A binder for RraB, the ribonuclease E inhibitor of Pseudomonadota, faces a site of mixed chemistry. Acidic side chains, which are costly to bury without a partner, lie among aromatic and aliphatic groups and exposed strand backbone, with a helix alongside. All structures and outcomes here are computed, so any gain or loss in binding is a prediction and not a measurement.

The target sequence is: MFANMKAHTAWDLNGDLLWGYYFTAASKPELEEASKALVARGYRLVEVRPLEKASAGVPDLWQLHVERVEHHTPESLLARNEELYALAAKLRLNSYDGMDVGPAK

The starting binder is: QKKKKIIFYLFFFKKQLKSILSDDDDDESEEERRLRIRRKMRSLMRKVRDEIKNKDDVEEASFLFFLAFLGLIKDDPDNRPWYVVDPN

The starting binder meets the target with arginines from its second helix, nonpolar side chains from its third, and a C-terminal strand with flanking loops. Each mutant is made from, and compared with, the best design so far, called the incumbent. Changes always refer to binder residues.

R38E ranks far worse than the starting design. In the second helix, R38 forms salt bridges with target E67 and D100, and both hydrogen-bonds to and rests against target H65. Glutamate would put a negative charge beside two carboxylates, and that repulsion probably contributes to the lack of any reliable pose for the mutant.

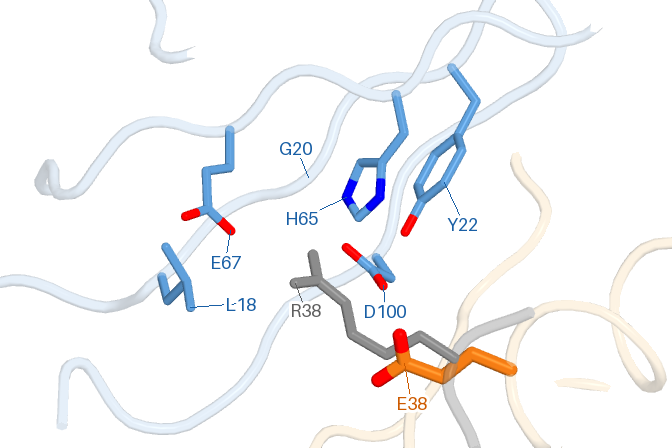
R38E near target H65, E67 and D100, with the old side chain in gray, the new one in orange and target residues in blue. Here and below, any dashes link polar atoms that lie close in one sampled model; the description keeps to bonds found in a majority of the models.

L35N+R42P underperforms by a wide margin in silico and cannot be placed on the target with confidence. In the incumbent, L35 lies against target V46 and E47, while R42 contacts target Y22 and G98 and hydrogen-bonds to the backbone of D97 and M99. Asparagine is less hydrophobic than leucine, and proline cannot donate those bonds and may kink the second helix. The two effects are not separated.

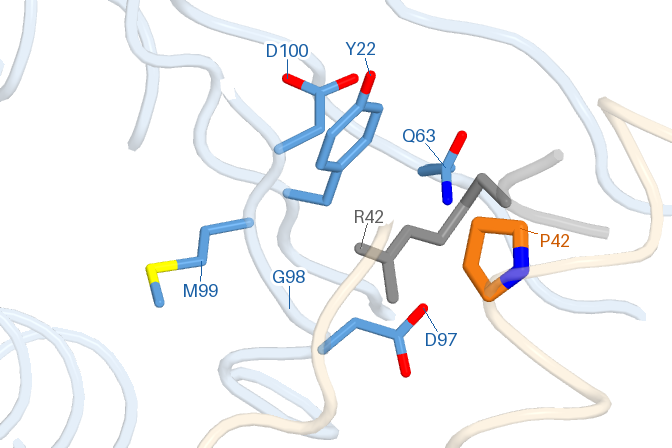
R42P with target Y22, D97, G98 and M99.

L67F ranks level with the incumbent. Leucine and phenylalanine both lie against target H8 from this third-helix position. The larger ring fits but finds no new partner, and the change is not kept.

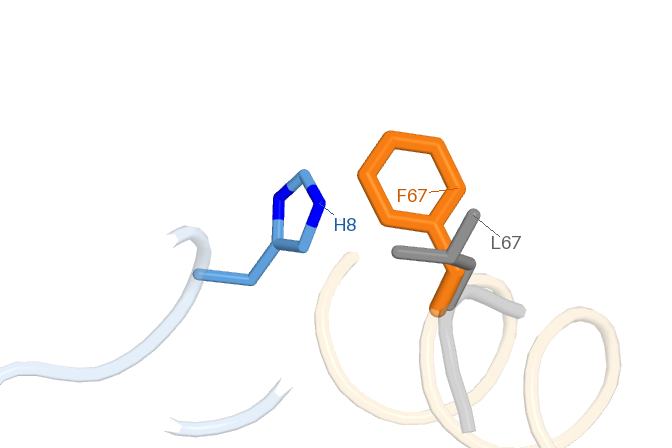
L67F beside target H8.

With R38P+V84L, the design ranks far worse. No dependable pose emerges. Proline removes the salt bridges of R38 and may distort its helix, whereas V84, in the binder's strand, only grazes target M99 and D100. The arginine is the likelier cause, although the leucine is not tested alone.

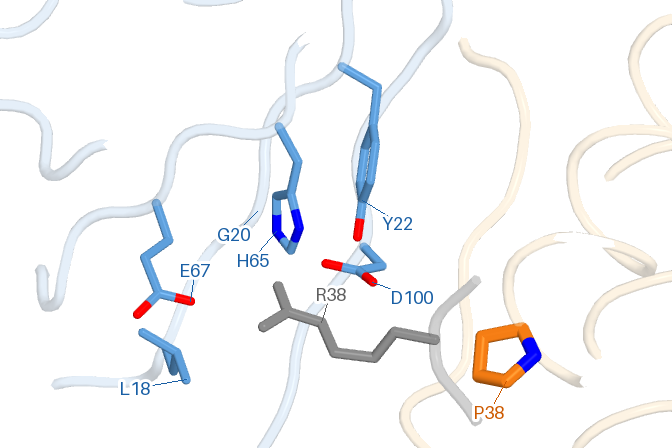
R38P with target H65, E67 and D100.

R49Y+P87W underperforms heavily in silico. Binder R49, in the second helix, engages both the carboxylate and the backbone of target D97, but tyrosine there makes no lasting contact. In the C-terminal loop, tryptophan keeps the proline's contacts with target Y85, Y96 and G98, extends to D97 and M99, and adds backbone hydrogen bonds. Meanwhile binder D86 comes close to target D97. Trading a salt bridge for a like-charge approach may outweigh the broader packing, though neither change is isolated.

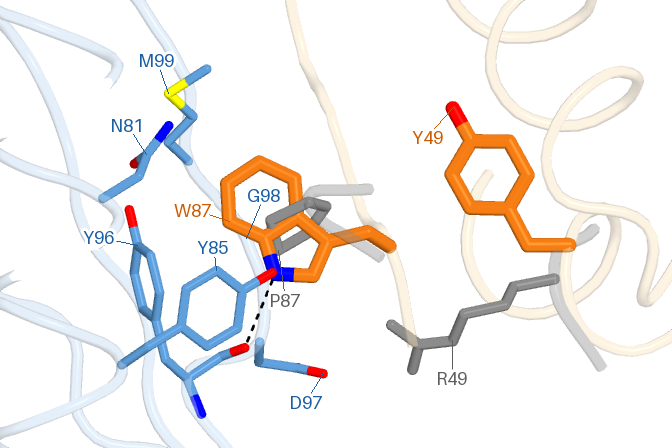
P87W and R49Y with target Y85, Y96, D97, G98 and M99, the old binder overlaid on the new pose.

P81L+W82M ranks far worse. In the loop before the binder's strand, P81 sits against target W11 and P103, and W82 covers target L18 and D100 through G102. In the mutant the pose shifts, with leucine moving to target M1, M5 and V101 and methionine retaining only D100. Binder R42 and R49 each lose a hydrogen bond to target backbone, although R42 gains other polar contacts. A rigid proline and a broad ring may together hold this loop in register.

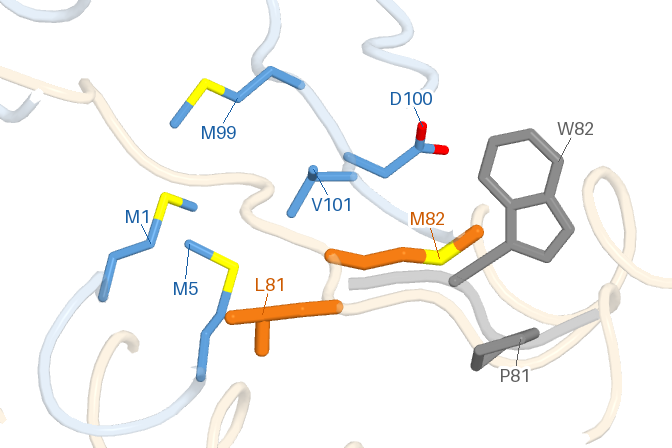
P81L and W82M with target M1, M5, D100 and V101, the old binder overlaid on the new pose.

R38F also ranks far below the incumbent. Phenylalanine could in principle stack on target H65, but it offers no charge or hydrogen bond to E67 and D100, and the prediction settles on no trustworthy pose. Bulk alone appears not to replace the arginine.

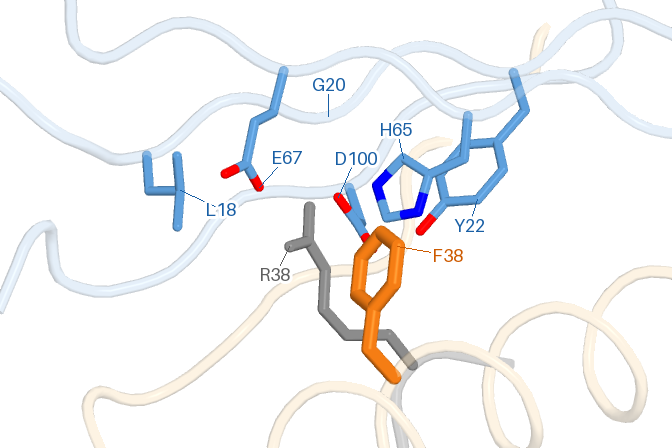
R38F with target H65, E67 and D100, the mutant overlaid on the earlier design's pose.

For R38N, the outcome is a much worse rank. Asparagine hydrogen-bonds to target Y22 and D100 but loses both salt bridges and the H65 contacts. Binder R34 picks up target E67, while also approaching the like charge of target R44. All four replacements of R38 fare badly, which suggests that the position needs a long, positively charged side chain.

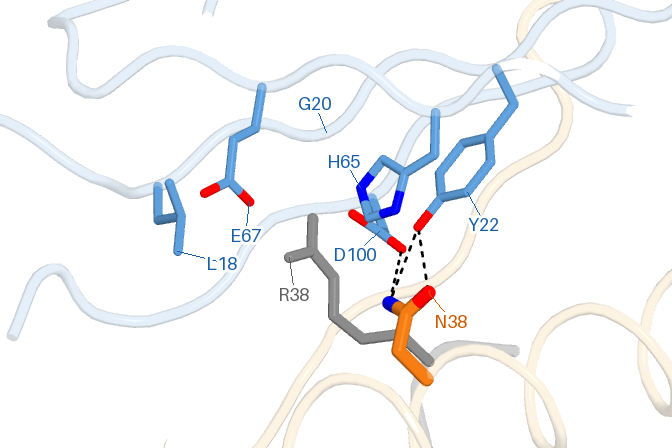
R38N with target Y22, H65, E67 and D100.

R80P+W82Y leaves the ranking essentially unchanged. At loop position 80, proline retains the arginine's contact with target P103 but loses those with K105. Tyrosine touches only target G102, a fraction of the surface under the tryptophan. The lost contacts thus seem dispensable here, unless the two changes offset each other. The starting design remains the incumbent.

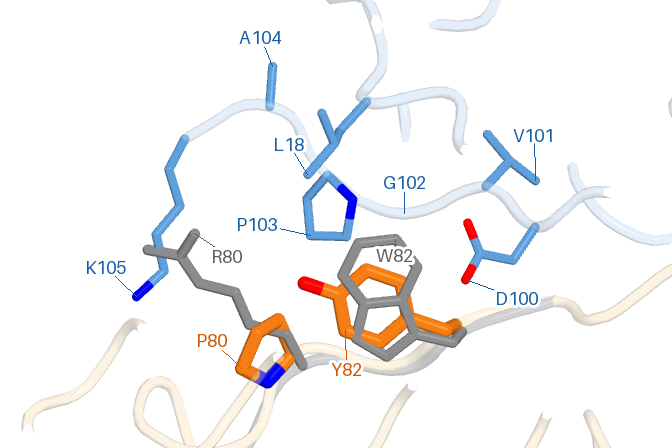
W82Y and R80P with target L18 and D100 through K105.

L35M+P81N underperforms markedly in silico. Methionine keeps target V46 and exchanges E47 for H65, while asparagine hardly reaches target W11 and leaves P103. Binder F63 and F66 also lose target H8 and W11, respectively. Both mutants lacking P81 rank far worse, consistent with a role in organizing this edge of the interface, but each carries a second change.

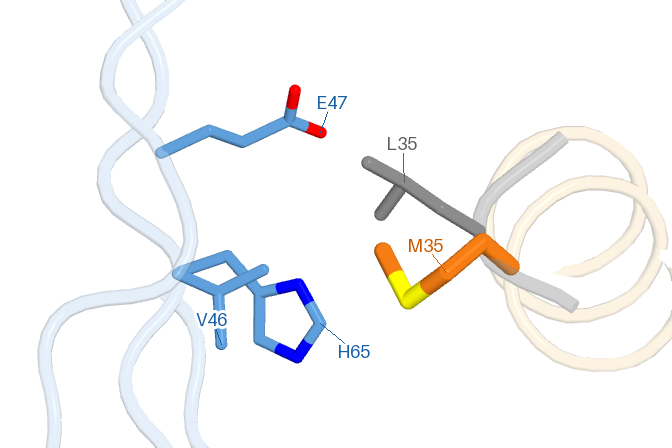
L35M with target V46, E47 and H65.

F66V+L67D ranks worse than the incumbent. In the third helix, F66 rests on target T9 and W11, whereas the smaller valine only brushes N4. Aspartate abandons the leucine's contact with target H8, and binder F63 loses H8 as well. Binder Y83 gains target W11 and V101, apparently without making up the difference. This helix face seems to need sizeable nonpolar groups, though the share of each change is unknown.

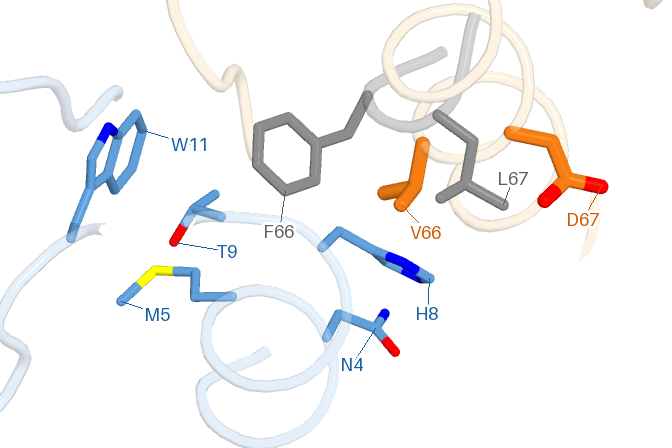
F66V and L67D with target N4, H8, T9 and W11.

F63Y performs on a par with the incumbent in silico. The third-helix ring still lies against target N4 and H8, and its new hydroxyl permits a hydrogen bond to H8. Such a bond may do little more than replace one with water, and the change is not kept.

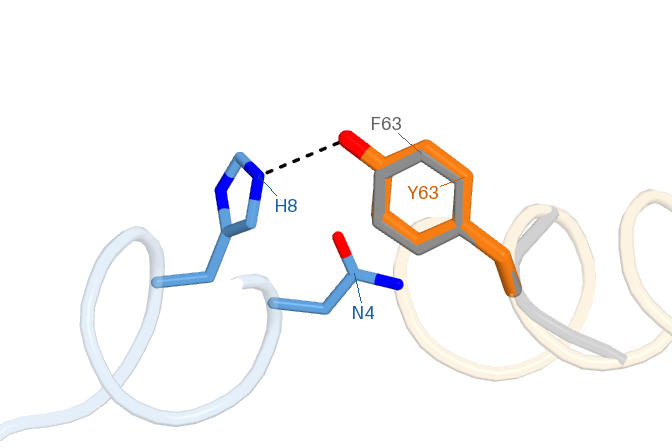
F63Y with target N4 and H8.

The mutant R39H+Y83A ranks far worse. In the second helix, histidine loses the arginine's salt bridge to target E47, though it relieves a like-charge approach to target R49 and hydrogen-bonds to that residue and H65. In the strand, alanine preserves the backbone pairing with target V101 but gives up the tyrosine's packing on M1, N4 and M5 and its hydrogen bond to N4. Either the lost charge pair or the vacated space could account for the result.

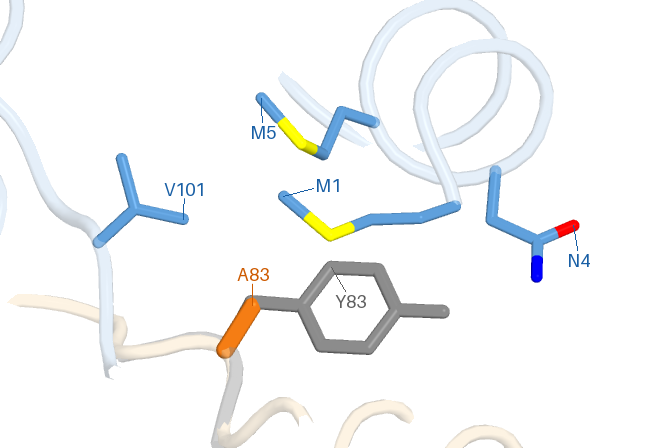
Y83A with target M1, N4, M5 and V101.

K40E+G71I outperforms the incumbent in silico. Neither position contacts the target consistently before or after, and the only difference elsewhere is that binder P81 leaves target P103, so the contacts do not explain the gain. Glutamate might ease repulsion within the arginine-rich second helix, and isoleucine might steady the third helix relative to glycine. Both changes are carried forward in the new incumbent.

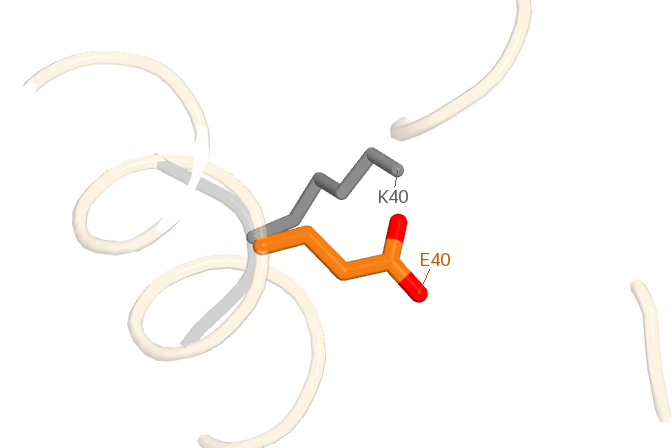
K40E, with no target residue near enough to be drawn.

P87F ranks about the same as this incumbent. Proline contacts target N81, Y85, Y96 and G98, whereas phenylalanine lies along target Y96 through M99 and allows a backbone hydrogen bond with D97. In exchange, binder R42 and R49 lose their bonds to the D97 backbone, and binder D86 approaches that acid. Gains and losses may cancel, and proline stays. The result hints that R49Y contributes to the earlier drop with P87W, although the rings and backgrounds differ.

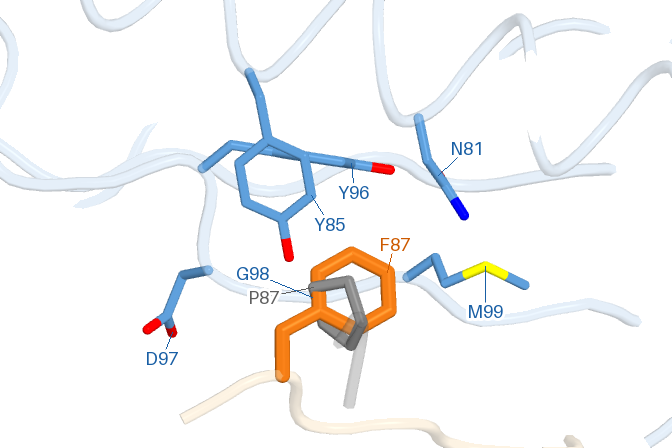
P87F with target Y85, Y96, D97, G98 and M99, the old binder overlaid on the new pose.

L35D+Y83F underperforms by a large margin in silico. Aspartate still touches target V46 but loses E47 and brings a negative charge near target E67. Phenylalanine preserves the tyrosine's packing and backbone pairing and adds a contact with target V101, but lacks the hydrogen bond to N4. Repulsion at position 35 is a plausible cause, yet a need for the hydroxyl cannot be excluded.

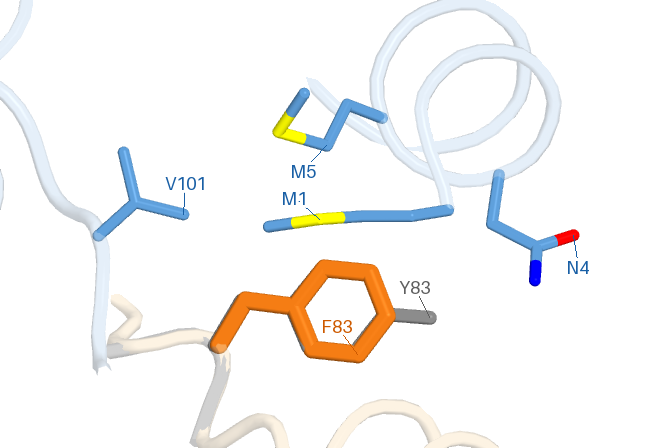
Y83F with target M1, N4, M5 and V101.

D86I ranks better than the incumbent. In the C-terminal loop, aspartate only skims target D97 and G98, and isoleucine only skims D97, so the benefit probably comes from removing a negative charge near that acid rather than from direct packing. Nearby, binder P87 gains target D97, while R49 loses its bond to the D97 backbone but keeps its salt bridge. Binder L70 and P81 pick up target T9 and P103, respectively. The change is retained.

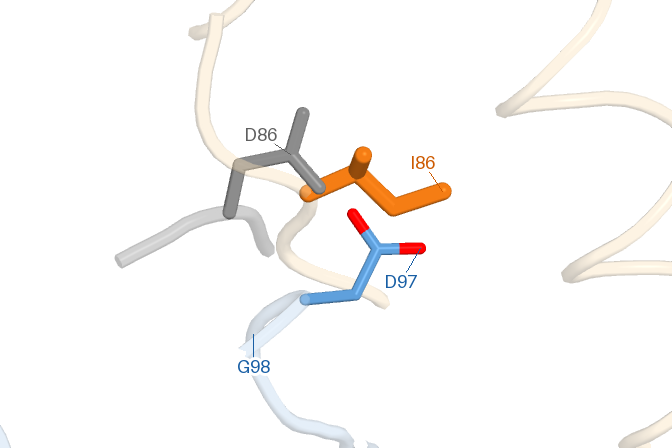
D86I beside target D97 and G98.

The best design overall is K40E+G71I+D86I, which ranks better than the start and has a confidently predicted interface. Its sequence is: QKKKKIIFYLFFFKKQLKSILSDDDDDESEEERRLRIRREMRSLMRKVRDEIKNKDDVEEASFLFFLAFLILIKDDPDNRPWYVVIPN

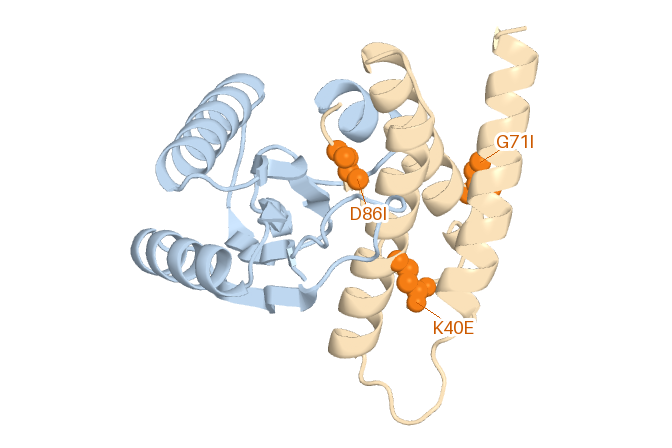
The final complex, with the target in pale blue, the binder in pale orange and the side chains that differ from the start as orange spheres.

Taken together, the predictions favor a binder that meets this target's acids with long, positive side chains. The clearest case is binder R38, which bridges target E67 and D100 and accepts none of the acidic, aromatic, proline or amide replacements tried. Binder R39 pairs with target E47, and R42, R46 and R49 gather around target D97, although their individual contributions are not established.

Around these charges, the predictions favor retaining leucine at binder position 35 against target V46, large nonpolar groups at 63, 66 and 67 near the target's N-terminal helix and W11, and proline at 81 beside an aromatic residue at 82. Binder Y83 and V85 pair with the backbone of target V101 and M99, with the tyrosine ring covering M1, N4 and M5. Much of this evidence comes from paired changes. Extra ring contacts or hydrogen bonds at 63, 67 and 87 bring no predicted gain, whereas a neutral residue at 86 and the off-interface pair E40 and I71 do. The features to avoid are carboxylates facing the target's acids, prolines within the arginine-bearing helix, and small side chains in place of the interface rings.